# Mutating a minibinder against an Erysipelothrix acetyltransferase

The target was a GNAT family N-acetyltransferase from Erysipelothrix.

Target sequence: MKLERVVYPMIRHATLEDLNILLDLDNDIEYSEMENIIKLERVLVYENEDKLIGWLRYNMFWDHIPFLNKLYILKPYRNKGIGLELMNYWETELRAMGHYLAMTSSLAEESAQHFYRKLEYQDAGSFVLPGENLEIIFVKQLGQV

Starting binder: NEKAEKLLKEAREVYQEARKLRRKLYDEMSKERRKAIDKLVRVLIVLLGGTDDEEELKEALEIAKEIRERIKAPN

A model of the two together, with the target as the first chain:
Amino acid sequence: MKLERVVYPMIRHATLEDLNILLDLDNDIEYSEMENIIKLERVLVYENEDKLIGWLRYNMFWDHIPFLNKLYILKPYRNKGIGLELMNYWETELRAMGHYLAMTSSLAEESAQHFYRKLEYQDAGSFVLPGENLEIIFVKQLGQV
Amino acid sequence: NEKAEKLLKEAREVYQEARKLRRKLYDEMSKERRKAIDKLVRVLIVLLGGTDDEEELKEALEIAKEIRERIKAPN
């Protein structure tokens, strides 16, 4: 095997054993939906010494374009490159499955937009839900390297 | 490279077959078996998602076939 090491030794897909822990930490998703996307292998966890530190979950825009819905790192572990590792693993997995686009969104006033722009995501539109601020839609072409 | 593209397509197809089978058999696999398969999946993802090298894609195809066989194996 020419690959010297698994570059992402702390990242794995969530399993149903993670369900209650993830629901305790993630207030933006219902039980049944988290269960469903775990079974579809659409939840990644970052784990250090068996401690869950962060997670990424996505679903499919228009049923076929991966759309990132949540990327979260516990506060003590932020600004250490863990979010970047999760994003890099996710995009690599998408390429492995043959996807050529990835999407996400961020509120215009949040710093998360700068994170996605540094990862070469580009503006693809925006929307405003009633009672909320402007949300920017981002798209990235995943091209083969 | 036409040969590398064929290998990539073939490895993706085998992996997609394995993913469908793993989802079907999810509740029947032990935690230890799922973890062992996940280690192979991580290596496969890095190869399939990050290379156009013919030899690395040959390895990726072999790993995808191994994952499929481990999912099919009786406990």

All structures and outcomes here were computed, and none was confirmed by experiment.

## Design 1: Y26W

Y26W appeared to have no effect on predicted binding. In the binder's first helix, Y26 had rested against target T15 and L16 and hydrogen-bonded to the L16 backbone. Tryptophan kept only the T15 contact, suggesting that another large aromatic ring could compensate. The starting binder remained the running best.

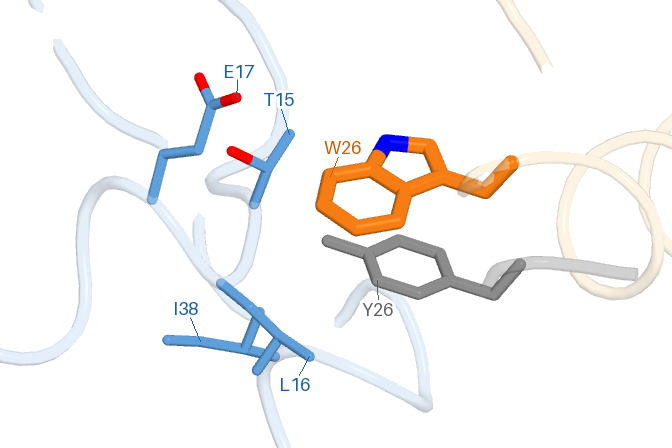
Y26W near target T15, L16, E17 and I38, with the old side chain gray, the new one orange and target residues blue. Each close-up shows one of several predicted models, with close polar atoms joined by dashes; the discussion ignores those that don't recur across predictions.

## Design 2: R42Q+I45M

Our calculations indicated that R42Q+I45M favored complex formation. As the pose shifted, position 42 in the second helix traded target V6 for V7 and M10, kept Y89 and hydrogen-bonded to the P9 backbone, a good use of glutamine's amide. Methionine retained isoleucine's packing on target Y89, T92 and E93, but not A96. The pair entered the running best, their separate contributions unknown.

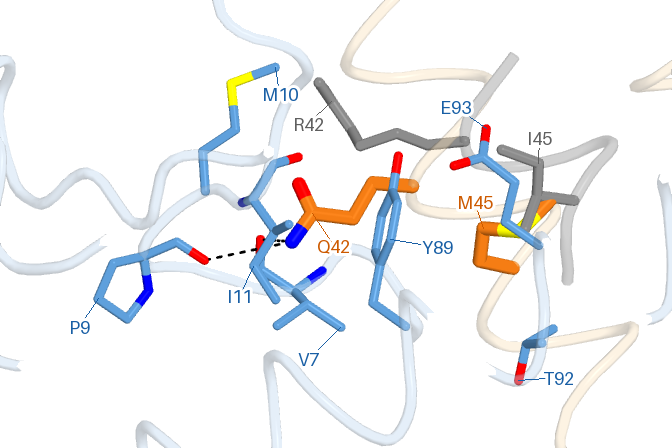
R42Q+I45M near target V7, P9, M10, Y89, T92 and E93.

## Design 3: V46Q+E59Q

V46Q+E59Q probably made no difference to binding in the model. Neither residue at 46 consistently touched the target. In the third helix, position 59 lost its contact with target M1 while binder I63 gained one. Both positions seemed peripheral, and neither mutation was kept.

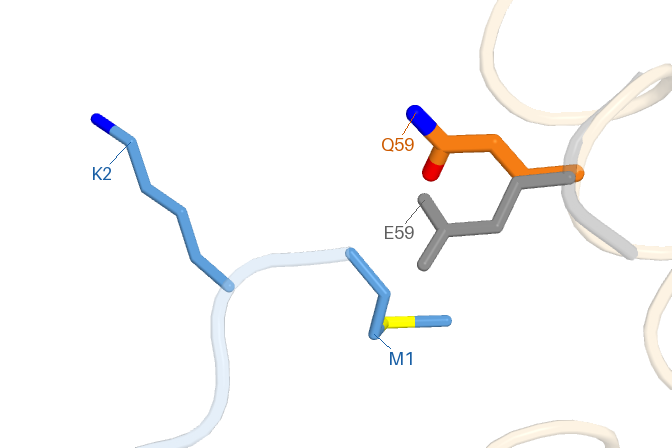
E59Q near target M1 and K2.

## Design 4: Y26F+G49F

Y26F+G49F appeared to impair predicted binding severely and was discarded. Without the hydroxyl, F26 touched target L16 but lost the hydrogen bond and the T15 contact. G49 had only grazed target T92, whereas the bulky F49 reached N88. Since tryptophan had lost the same hydrogen bond harmlessly, that loss alone was an unlikely explanation.

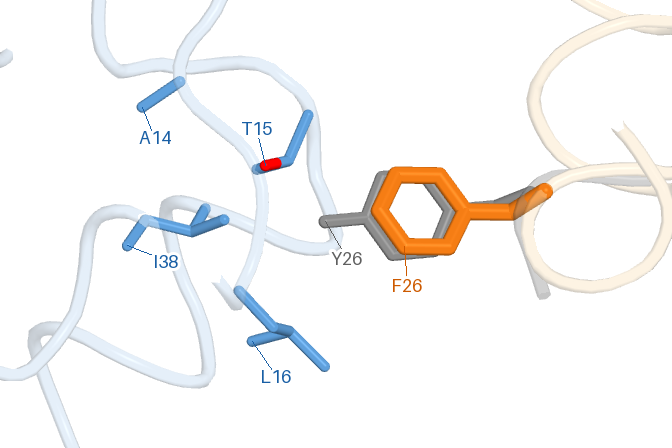
Y26F near target A14, T15, L16 and I38.

## Design 5: K39V+Q42V

Our calculations indicated that K39V+Q42V disfavored complex formation, so it was dropped. Binder K39 had merely brushed target M10, and valine made no lasting contact. V42, short and nonpolar, gave up the P9 backbone bond and scarcely reached target Y89, and the pose moved. Position 42 was the likelier cause, though it was not tested alone.

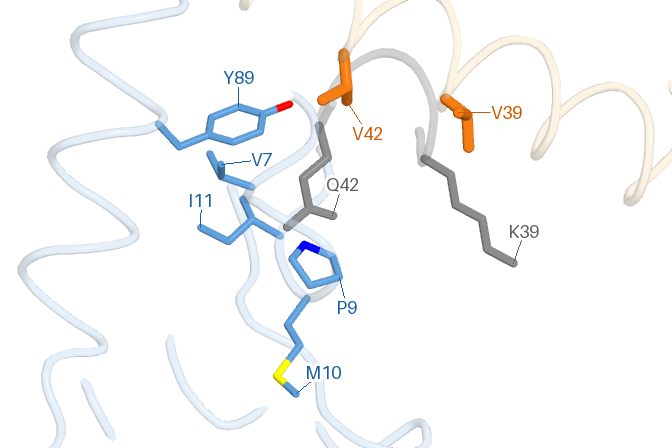
K39V+Q42V near target V7, P9, M10, I11 and Y89.

## Design 6: Y26G+Q42V

Y26G+Q42V probably impaired binding in the model and was also dropped. Glycine removed the ring that had met target T15 and L16, while valine again lost glutamine's contacts around target P9. The pose shifted, and binder Y15 lost its hydrogen bond to target E93, as in design 5.

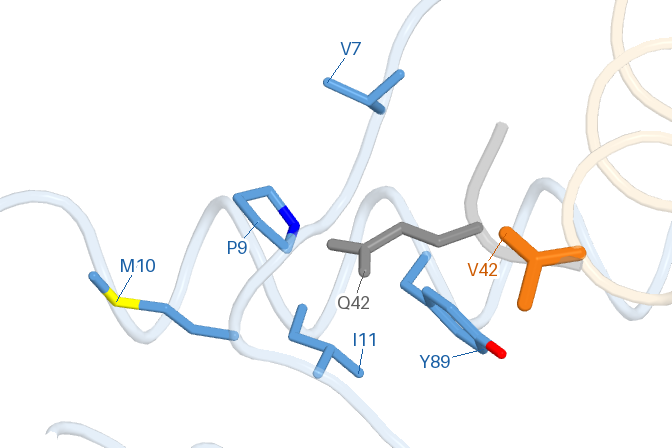
Q42V near target V7, P9, M10, I11 and Y89.

## Design 7: R12E

R12E appeared to leave predicted binding unchanged and was not kept. Binder R12, in the first helix, had lain against target R95 and A96, and glutamate retained only A96. The tolerated reversal suggested that charge mattered little here.

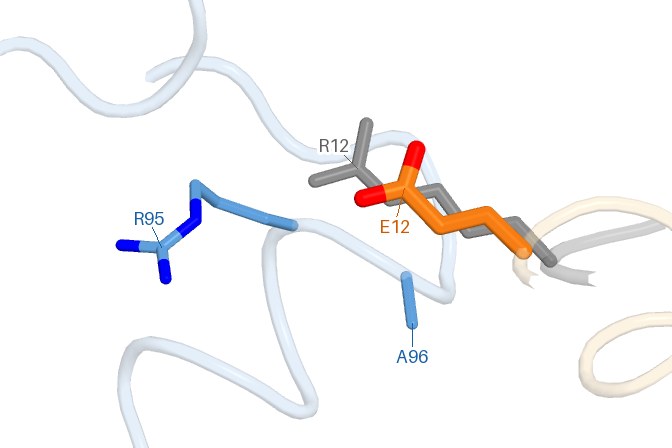
R12E near target R95 and A96.

## Design 8: R19K

Our calculations indicated that R19K was neutral toward complex formation. Lysine reproduced arginine's salt bridges to target E41 and E93, its hydrogen bond to H13 and its packing on M97. Either positive side chain seemed to suit this acidic patch, and the running best kept arginine.

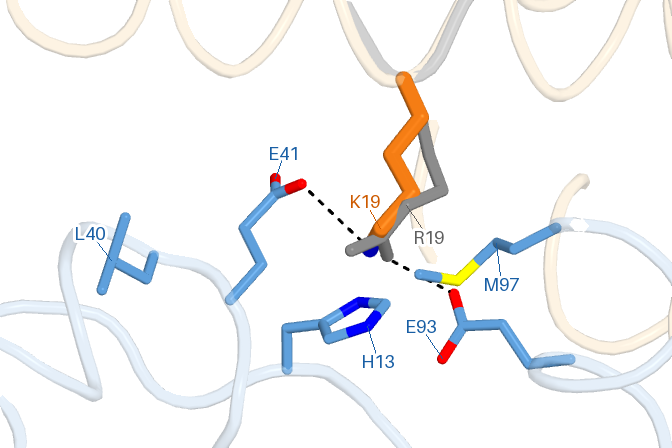
R19K near target H13, E41, E93 and M97.

## Design 9: R22T+K31H

R22T+K31H probably impaired binding in the model and was set aside. Threonine touched target E41 but could not replace arginine's salt bridge. H31 leaned on target E17, which lysine had only skimmed, while binder R34 lost its bridge to E17. Weaker charge pairing was a plausible cause.

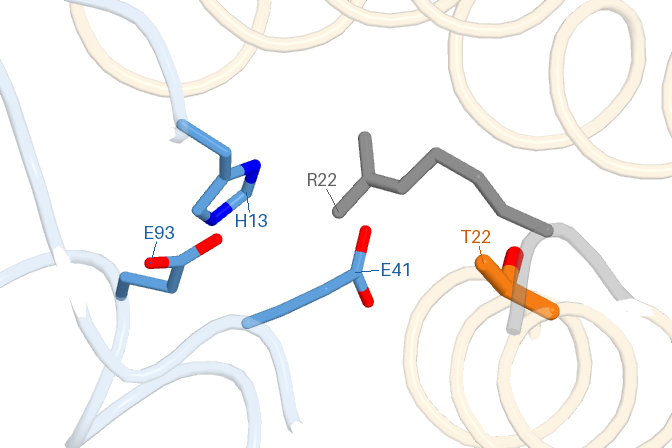
R22T near target H13, E41 and E93.

## Design 10: K35W+M45I

K35W+M45I appeared to have no effect on predicted binding. Position 35, previously marginal, now packed on target R12, and isoleucine at 45 regained target A96. In the shifted pose, binder D38 hydrogen-bonded to target H13, but binder R12 left target R95 and A96. Gains and losses may have canceled, and the running best stood.

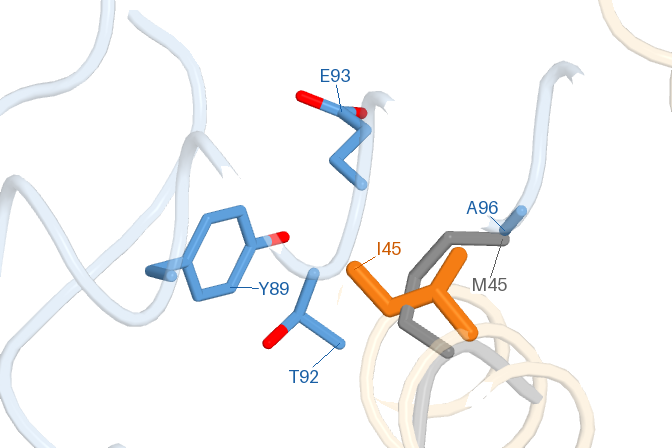
M45I near target Y89, T92, E93 and A96, with the old binder laid onto the new pose.

## Design 11: G49P

Our calculations indicated that G49P disfavored complex formation, and glycine stayed. Proline sat more firmly on target T92, but binder Q16 lost its hydrogen bond to the target A96 backbone and binder R34 its bridge to target E17. Proline's rigid backbone may have disturbed the end of the second helix.

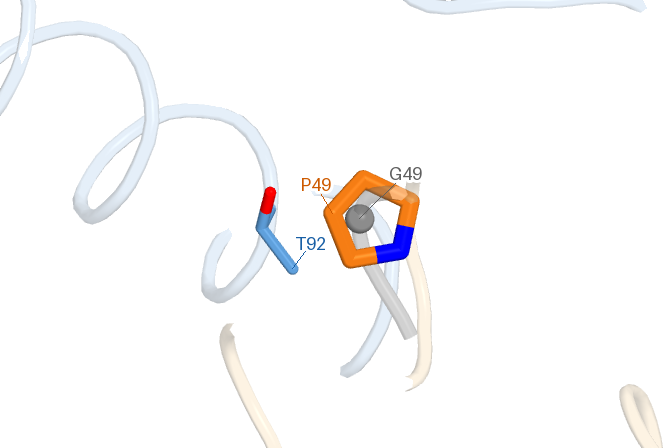
G49P near target T92.

## Design 12: Y26H

Y26H probably impaired binding severely in the model and was discarded. No reliable pose emerged to compare with tyrosine's contacts at target T15 and L16. The smaller, more polar ring may have suited this patch poorly, but why it fared worse than design 6, with glycine here, remained unexplained.

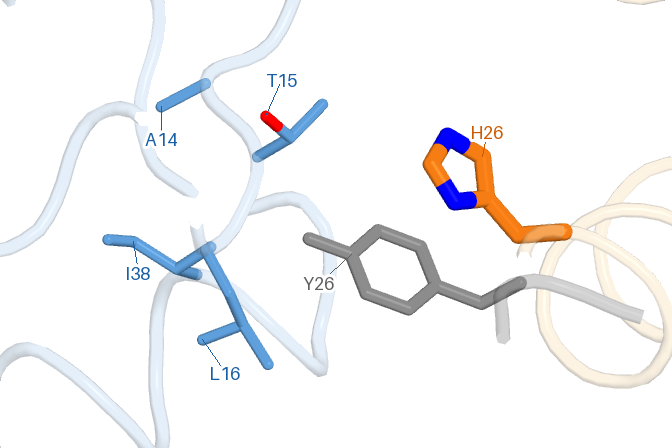
Y26H near target A14, T15, L16 and I38.

## Design 13: R12W+R22Y

R12W+R22Y appeared to weaken predicted binding greatly and was not kept. W12 traded target R95 for E93 and hydrogen-bonded to the A96 backbone, while Y22 lost the salt bridge to target E41. The pose moved, pulling binder Y15 off target E93. As in design 9, removing R22 accompanied a decline, though the bulk at 12 could also have contributed.

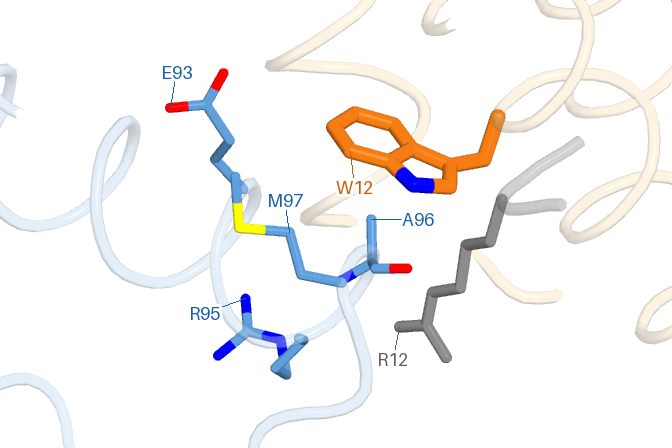
R12W near target E93, R95, A96 and M97.

## Design 14: Q16N+D38E

Our calculations indicated that Q16N+D38E favored complex formation, and it became the running best. The shorter N16 moved its backbone hydrogen bond from target A96 to M97. The longer E38 left target M10, kept R12 and hydrogen-bonded to both the side chain and backbone of H13. Binder R34 also switched from target E17 to E41. D38 had reached H13 in design 10 without net benefit, so those bonds alone might not explain the gain.

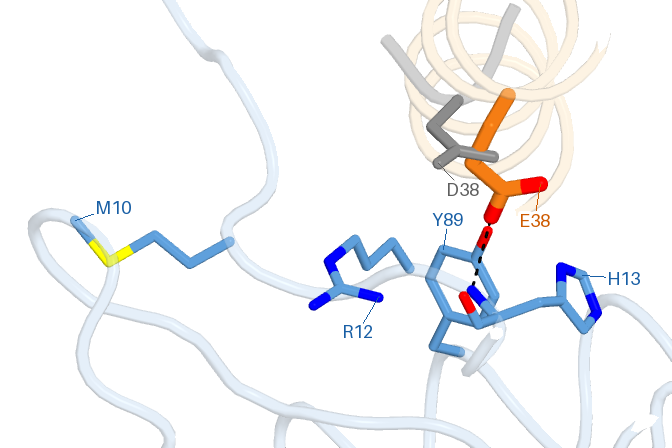
D38E near target M10, R12, H13 and Y89.

## Design 15: Y15H+R19K

Y15H+R19K probably impaired binding severely in the model and was dropped. Binder Y15 had hydrogen-bonded to target E93 and packed on E93 and A96, while R19 had bridged E41 and E93. The mutant had no dependable pose. R19K had been harmless in an earlier background, which pointed tentatively to histidine's shorter reach.

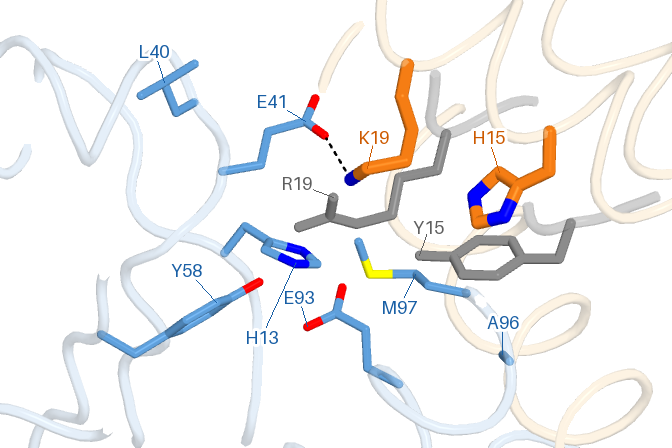
Y15H+R19K near target H13, E41, E93, A96 and M97.

## Design 16: R34K

R34K appeared to reduce predicted binding sharply, so arginine stayed. R34, in the second helix, had formed a salt bridge with target E41, whereas lysine found no stable partner. Binder R19 also lost its bond to the E41 backbone. Charge alone seemed insufficient, perhaps because arginine's longer reach and broad guanidinium group were needed.

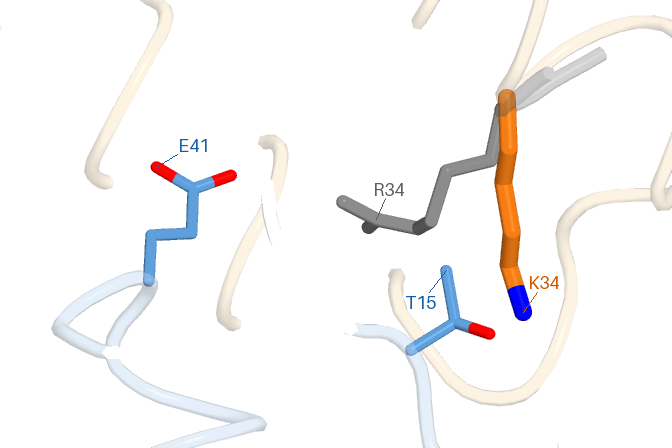
R34K near target T15 and E41.

## Design 17: R23L

Our calculations indicated that R23L favored complex formation, and it joined the running best. Binder R23, in the first helix, had packed on target L40 and E41 but lay close to the positive target R42. Leucine kept the packing and presumably relieved the repulsion.

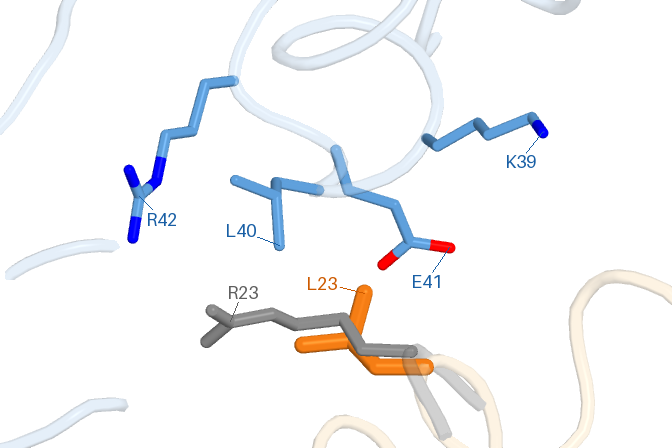
R23L near target K39, L40, E41 and R42.

## The final design

Design 17 was the overall best, carrying Q16N+R23L+D38E+R42Q+I45M. It had a confidently modelled interface and was predicted to bind far better than the starting binder.

Final binder: NEKAEKLLKEAREVYNEARKLRLKLYDEMSKERRKAIEKLVQVLMVLLGGTDDEEELKEALEIAKEIRERIKAPN

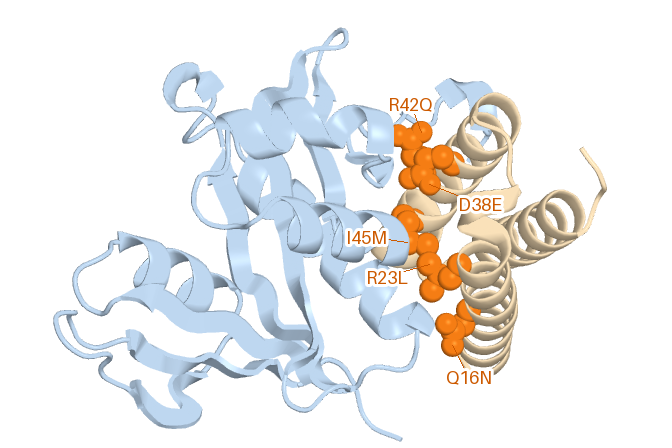
The final complex, with the target pale blue, the binder pale orange and the mutated side chains as orange spheres.

## What this target wanted

The predictions favored an interface carried by the binder's first two helices. Around target E41, they favored arginine at binder 34 and probably 22, either arginine or lysine at 19, and leucine at 23, clear of the charge on target R42. Large aromatics suited binder 26 (tyrosine or tryptophan, near target T15 and L16) and 15 (tyrosine, on target E93).

Hydrogen-bonding side chains were favored at binder 16, 38 and 42, though only tested in pairs: asparagine for the target M97 backbone, glutamate for H13, and glutamine for the P9 and I11 backbone. Methionine or isoleucine at binder 45 covered target Y89, T92 and E93.

The predictions argued against histidine at 26, lysine at 34 and proline at 49. Less certainly, they disfavored histidine at 15, valine at 42, loss of arginine at 22, and the pairing of phenylalanines at 26 and 49.